The target is a UPF0042 nucleotide-binding protein from Actinomycetes, or possibly one domain of it. Its site is a short strand, the loops on either side and the start of a nearby helix. The binder is a 125-residue nanobody.

Target sequence: MIRLISFGYLHSTPPLADRVEDVRAKLRDPARARNVLDLDGYHPRVQEIVRTTPGAEELLGELERYALSRSTATLAIGCAGGKHRACALIELLAGRLKARGRDVEVEHRHAHLPRVLKDS

Starting nanobody: QVQLVESGGGSVQAGGSLRLSCAASGYTSSISTIGWFRQAPGKEREGVAALDTSTGTTYYADSVKGRFTVSLDNAKNTVYLQMNSLKPEDTALYYCAALMLIGSSPYYKSNELYWGQGTQVTVSA

Structure prediction before any mutation:
Amino acid sequence: MIRLISFGYLHSTPPLADRVEDVRAKLRDPARARNVLDLDGYHPRVQEIVRTTPGAEELLGELERYALSRSTATLAIGCAGGKHRACALIELLAGRLKARGRDVEVEHRHAHLPRVLKDS
Amino acid sequence: QVQLVESGGGSVQAGGSLRLSCAASGYTSSISTIGWFRQAPGKEREGVAALDTSTGTTYYADSVKGRFTVSLDNAKNTVYLQMNSLKPEDTALYYCAALMLIGSSPYYKSNELYWGQGTQVTVSA
Repeated sequence: MIRLISFGYLHSTPPLADRVEDVRAKLRDPARARNVLDLDGYHPRVQEIVRTTPGAEELLGELERYALSRSTATLAIGCAGGKHRACALIELLAGRLKARGRDVEVEHRHAHLPRVLKDS
Repeated sequence: QVQLVESGGGSVQAGGSLRLSCAASGYTSSISTIGWFRQAPGKEREGVAALDTSTGTTYYADSVKGRFTVSLDNAKNTVYLQMNSLKPEDTALYYCAALMLIGSSPYYKSNELYWGQGTQVTVSA
């Protein structure tokens, strides 16, 4: 079983995980293409934009290799809000691990946790 | 490498207080987050409190909010857990844990988790 967690540093400290990846200001914000600001990391356009940013493929490859070398692991990725970069990267990584036949559990902590506003 | 050594555990009656210490040595400048977990017999390990070393932001499990306080003494590289109003439910093996920065990517920061050996806290009714 591989557990994958996305979170936002604005909402909490990192969850407990074997690896925690901090992708805040180091990975470029994909919302620079303004037509995706209203989307989240579940959306294929956000995922493709994030996948093509510098460092993203390297990170995904490293985490895939790490997860495949272990019977169990918990991996977390955090960005500022937990809505775009972290969520997208976790979805992409989950897809890669499932394609390799791994059991994967996904937890997106902050994509919509306070559903106070309609546009979160 | 970082080494984490807990101390301050022991037995206390309900309503009492204890202060746990976790002394960090080695590559302590690479610690990004440090905090406390606990594990009661037959239960899974759970997070108790944590501190982000760069911002000072703290986090607490709901079950300990208002009773426990985490703090850092930078001069001694020591994190503390002040435990007040202790309950029998707080009985557990308490672990210090640290997230250590690894690698040198210009695009993201990778962290790996390190554990102390644990210190026992027992709270009698």

Residues are numbered sequentially along each chain, without an antibody scheme. At the start, the nanobody's CDR3 loop lies along the target's Asp18 to Asp22, pairing backbone with backbone. All structures and binding outcomes here are computed, not measured. Each variant is built on and compared with the template, the best design so far.

What happens to predicted binding when the binder carries Tyr107→Ile?

Result: It deteriorates sharply. In the template, this CDR3 tyrosine rests against the target's Pro54 and Gly55. The variant cannot be placed reliably, so its contacts are unknown, but a branched side chain may be a poor substitute for a flat ring.

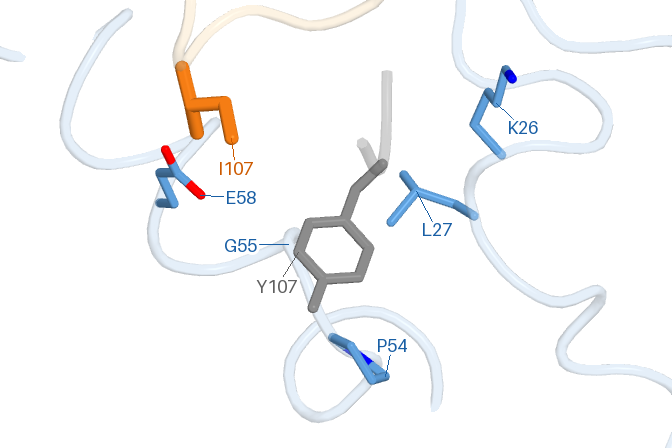
Tyr107→Ile overlaid on the template's pose, with the old side chain gray, the new one orange and target residues, including Pro54 and Gly55, blue. These views use one predicted model apiece and draw its polar contacts as dashes; the text follows the consensus of the predictions, so the two can differ.

Does Ser110→Thr hurt the binder's predicted binding?

Result: No, it is essentially unchanged. Both hydroxyls hydrogen-bond to the target's Glu21. Threonine, with its extra methyl group, also leans against that residue, to no clear benefit. Serine stays.

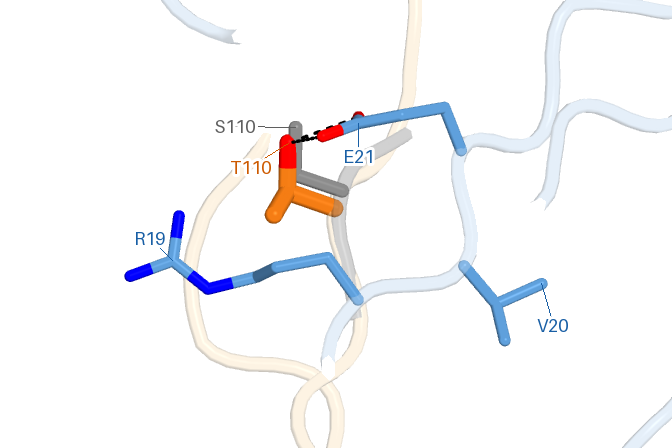
Ser110→Thr beside the target's Arg19, Val20 and Glu21.

Is Pro106→Ile expected to gain affinity?

Result: No, predicted affinity falls steeply. The proline only grazes the target's Lys26, yet without it no dependable binding arrangement emerges. Its ring restricts the backbone, so it may hold CDR3 in shape.

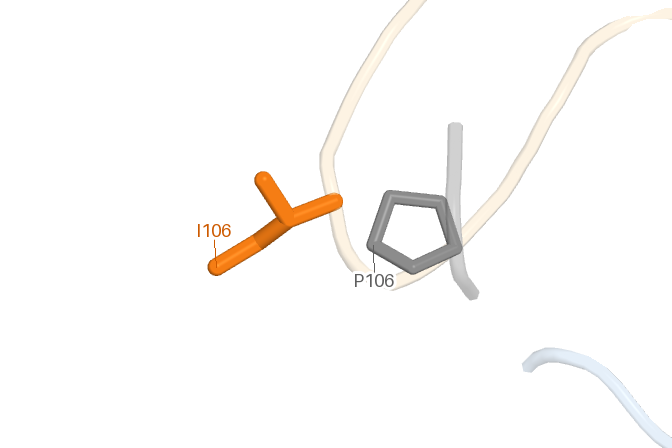
Pro106→Ile, with no target residue near enough to draw.

Assume Tyr108→Ser and Asn111→Arg are introduced. Is binding predicted to drop?

Result: No, it is predicted to stay level. At binder position 108, serine gives up the target's Val23, still touches Leu59 and adds a hydrogen bond to Glu21. Arginine at 111 keeps the backbone pairing with the target's Val20 but loses asparagine's other contacts there.

Elsewhere, the binder's Tyr107 and Glu112 gain packing, while its Trp115 leaves the target's Leu16. Gains and losses may cancel, and neither change is kept.

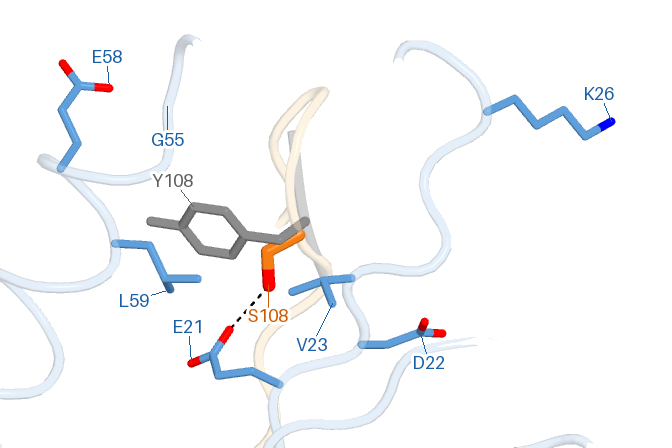
Tyr108→Ser among target residues including Glu21, Val23 and Leu59.

Do Leu99→Ile and Lys109→Gln affect how the binder binds?

Result: They seem to: predicted binding weakens. Isoleucine still meets the target's Val20 but trades Pro14 for Leu16. Glutamine preserves the backbone bond to the target's Asp22, and the binder's Ser110 gains a hydrogen bond to the target's Arg19. Losing the proline contact may matter, but neither change is tested alone. Both are dropped.

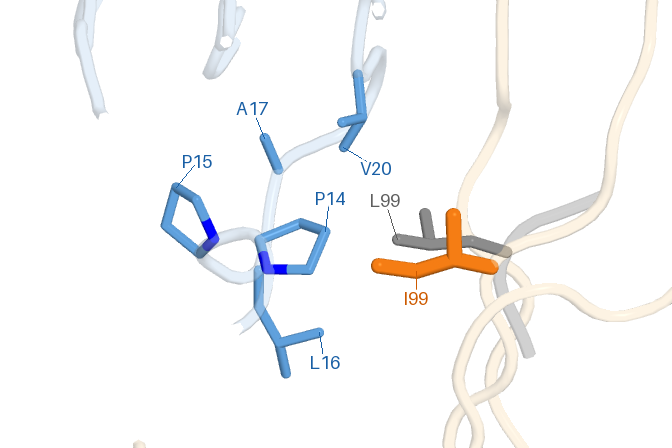
Leu99→Ile near the target's Pro14, Leu16 and Val20.

What happens to modelled binding with Ser30→Gly?

Result: It improves. Neither residue at this CDR1 position makes lasting contact with the target, so the contacts do not explain the gain. Glycine may let the loop adopt a more comfortable shape. Gly30 joins the template.

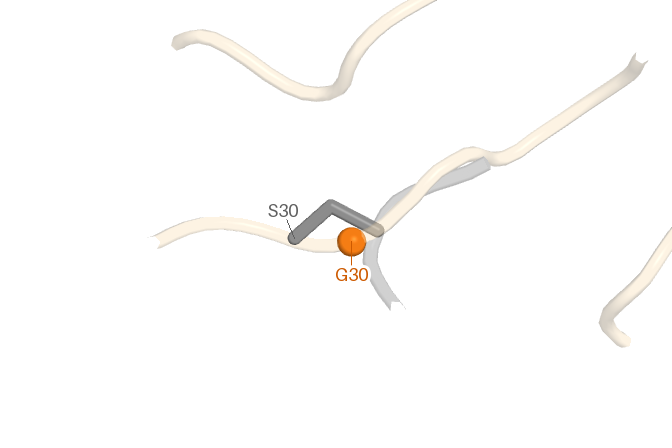
Ser30→Gly, with no target residue close enough to show.

Does Asn111→Phe hurt binding?

Result: No, it is predicted to help. Phenylalanine retains the backbone pairing with the target's Val20, while asparagine's side-chain hydrogen bond and packing there disappear. No new contact accounts for the improvement, though aromatic residues often suit an extended strand better than asparagine does. Phe111 is carried forward.

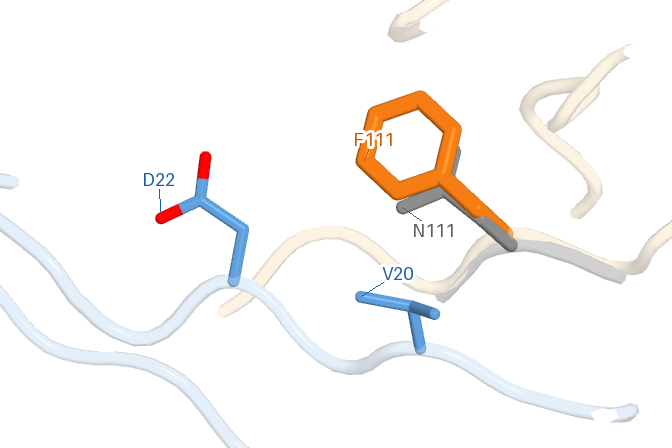
Asn111→Phe beside the target's Val20 and Asp22.

Is Thr53→Ile a gain-of-affinity change?

Result: No, it reduces predicted affinity. Neither side chain at this CDR2 position consistently touches the target, although the binder's Leu113 stops packing against the target's Asp18. The effect is presumably indirect, and threonine stays.

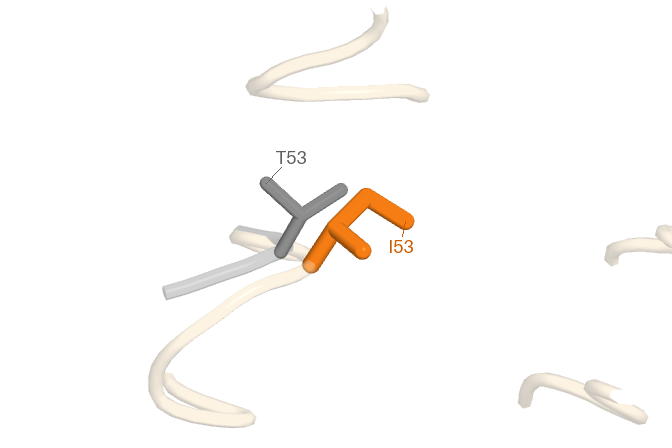
Thr53→Ile, with no target residue within drawing range.

Suppose Lys109→Leu is introduced. Is binding predicted to drop?

Result: No, it is predicted to hold steady. The backbone hydrogen bond to the target's Asp22 survives, and lysine's positive charge appears dispensable despite that acidic neighbour. The template keeps lysine.

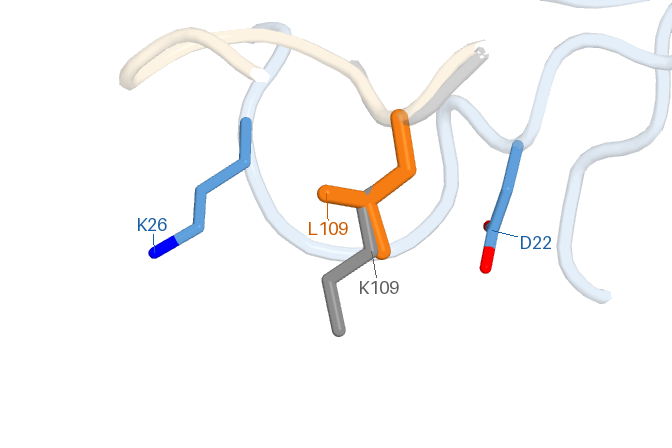
Lys109→Leu near the target's Asp22 and Lys26.

Do Ser32→Gly and Leu113→Tyr make a difference to binding?

Result: They seem to: predicted binding improves greatly. Leucine at 113 lies against the target's Ala17 and Asp18 and pairs with the Asp18 backbone. Tyrosine instead hydrogen-bonds to the backbone of the target's Pro14 and covers Pro15 and Leu16. A ring tipped with a hydroxyl plausibly suits this loop, which offers both nonpolar surface and backbone carbonyls.

Binder position 32 has no stable contact before or after, but neighbouring Thr33 now meets the target's Pro14. The target's Arg24 also gains a salt bridge from the binder's Asp52 and a hydrogen bond from its Ser54, while the binder's Tyr108 loses a hydrogen bond to the target's Glu58. Credit cannot be divided between the changes, and both enter the template.

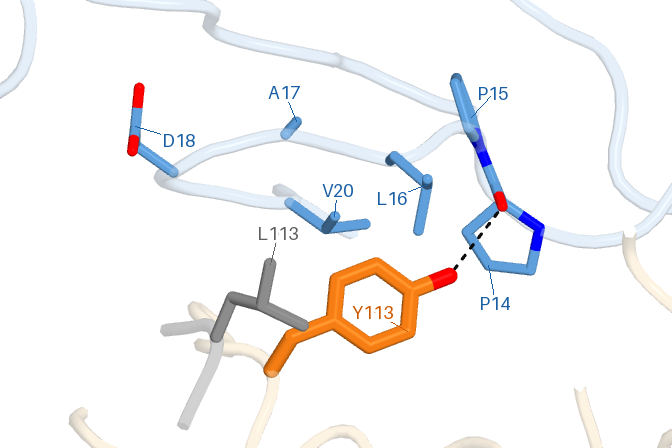
Leu113→Tyr along the target's Pro14 to Asp18.

What happens to predicted binding when the binder carries Asp52→Thr?

Result: It deteriorates badly. Neutral threonine cannot form the salt bridge with the target's Arg24 and merely brushes Thr13. The binder's Ser54 and Tyr59 also lose their hydrogen bonds, to the target's Arg24 and Tyr9 backbone respectively. New hydrogen bonds from the binder's Ser110 and Tyr113 do not compensate, suggesting that the charge pair anchors CDR2. Aspartate stays.

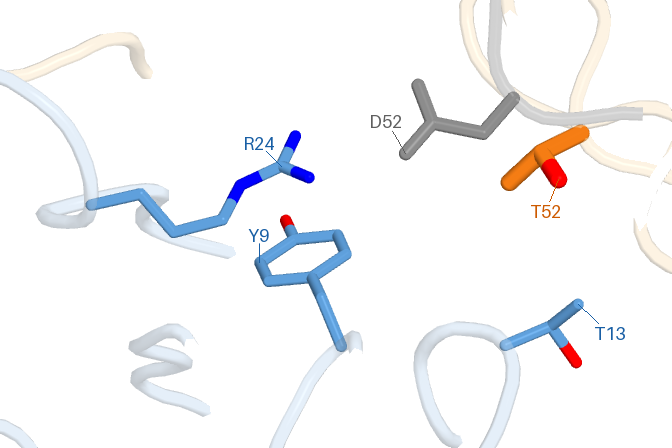
Asp52→Thr with the target's Tyr9, Thr13 and Arg24.

Do Tyr107→Arg and Tyr113→Lys hurt binding?

Result: Yes, the predicted loss is large. Arginine keeps contact with the target's Leu27 but shifts from Gly55 to Pro54, bonding to its backbone. Lysine leaves the target's Pro14 and Pro15 for Leu16 through Asp18, making hydrogen bonds and a salt bridge to Asp18.

Meanwhile, the binder's Asp52 loses its salt bridge and its Tyr59 loses a hydrogen bond. New polar contacts apparently cannot replace these links and the two rings, though either change could be responsible. The template stands.

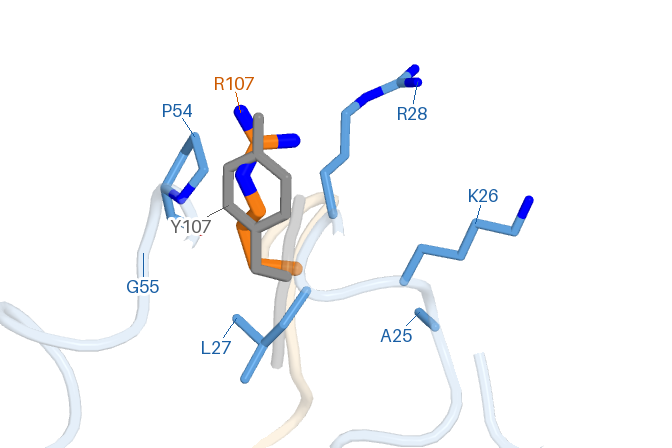
Tyr107→Arg near the target's Leu27, Pro54 and Gly55.

Is Asp52→Arg with Tyr107→His a gain-of-affinity pair?

Result: No, computed affinity is much lower. Arginine puts a positive charge beside the target's Arg24, replacing attraction with likely repulsion, and the binder's Thr33, Ser54 and Tyr59 all lose contacts. Histidine touches the target's Gly55 and bonds to the Pro54 backbone but leaves Leu27. Both positions have proved sensitive alone, so both may contribute. Neither change is kept.

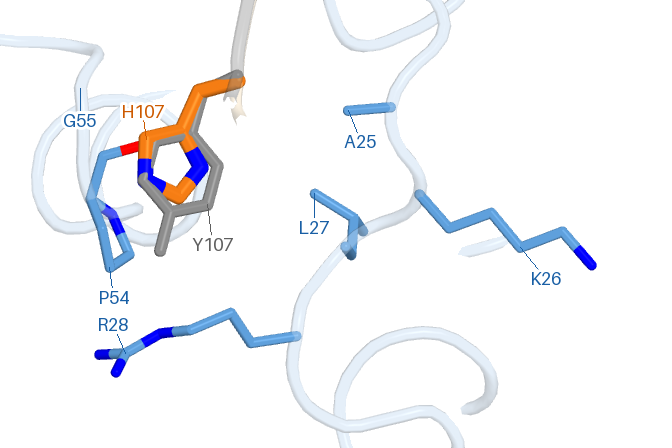
Tyr107→His near the target's Leu27, Pro54 and Gly55.

Assume Ser54→Asp and Ser110→Tyr are introduced. Is binding predicted to drop?

Result: Yes, it is predicted to drop a long way. Aspartate forfeits the hydrogen bond to the target's Arg24 and sits near the similarly charged Asp22. Tyrosine swaps a hydrogen bond to the target's Glu21 for packing against Arg19 and Glu21, while the binder's Ile102, Glu112 and Tyr113 lose packing. Repulsion, crowding or both could be at work, and the serines remain.

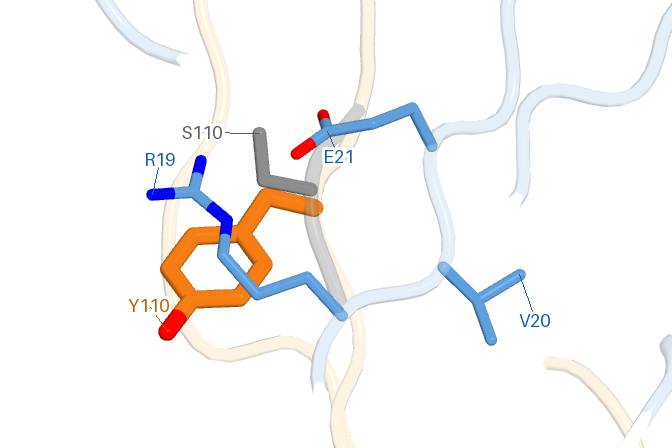
Ser110→Tyr beside the target's Arg19, Val20 and Glu21.

Do Leu99→Met and Lys109→Tyr affect how the binder binds?

Result: They seem to: predicted binding weakens severely. Methionine still touches the target's Pro14 and Val20. Tyrosine keeps the backbone bond to the target's Asp22 and adds contact with Lys26. The binder's Ser54 loses its hydrogen bond to the target's Arg24, but the contacts hardly explain so large a fall. Both changes are discarded.

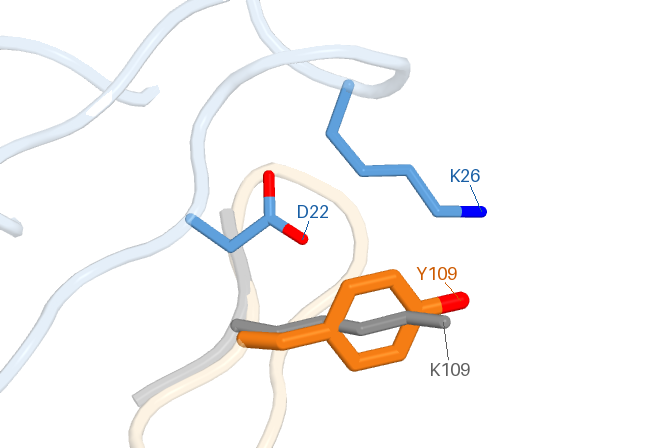
Lys109→Tyr near the target's Asp22 and Lys26.

The best design carries Ser30→Gly, Ser32→Gly, Asn111→Phe and Leu113→Tyr. It is predicted to bind far better than the start, with a confidently modelled interface.

Final sequence: QVQLVESGGGSVQAGGSLRLSCAASGYTSGIGTIGWFRQAPGKEREGVAALDTSTGTTYYADSVKGRFTVSLDNAKNTVYLQMNSLKPEDTALYYCAALMLIGSSPYYKSFEYYWGQGTQVTVSA

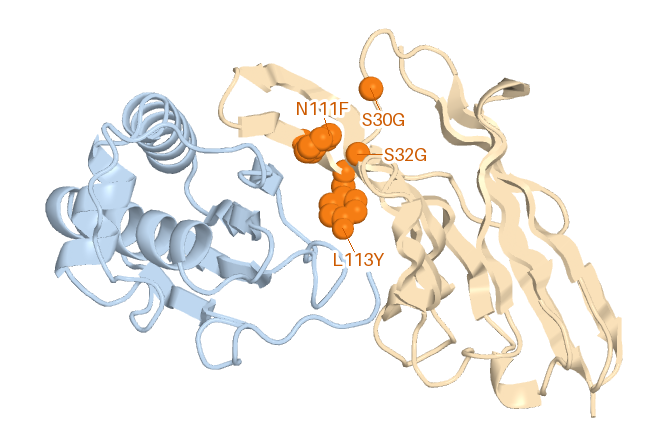
The final complex, with the target pale blue, the binder pale orange and side chains that differ from the start as orange spheres.

What does this target want from a binder? The predictions favor a CDR3 whose backbone at 109 and 111 pairs with the target's Asp22 and Val20. Lysine or leucine serves at 109, a small hydroxyl side chain at 110 and phenylalanine at 111. On one flank they favor the binder's Pro106 and Tyr107, with the tyrosine ring against the target's Leu27 and Gly55. On the other, the binder's Leu99 and Tyr113, supported by Thr33, Phe37 and Trp115, cover the target's Pro14 to Leu16.

In CDR2, the predictions favor acidic Asp52 and neutral Ser54 facing the target's Arg24, with Thr53 between them. In CDR1 they favor glycine at 30, and at 32 in company with Tyr113. They argue against removing the salt bridge or replacing Pro106 or Tyr107. Less certainly, since the evidence comes from paired changes, they also argue against replacing Leu99, adding a large ring at 110, or putting like charges beside the target's Asp22 and Arg24.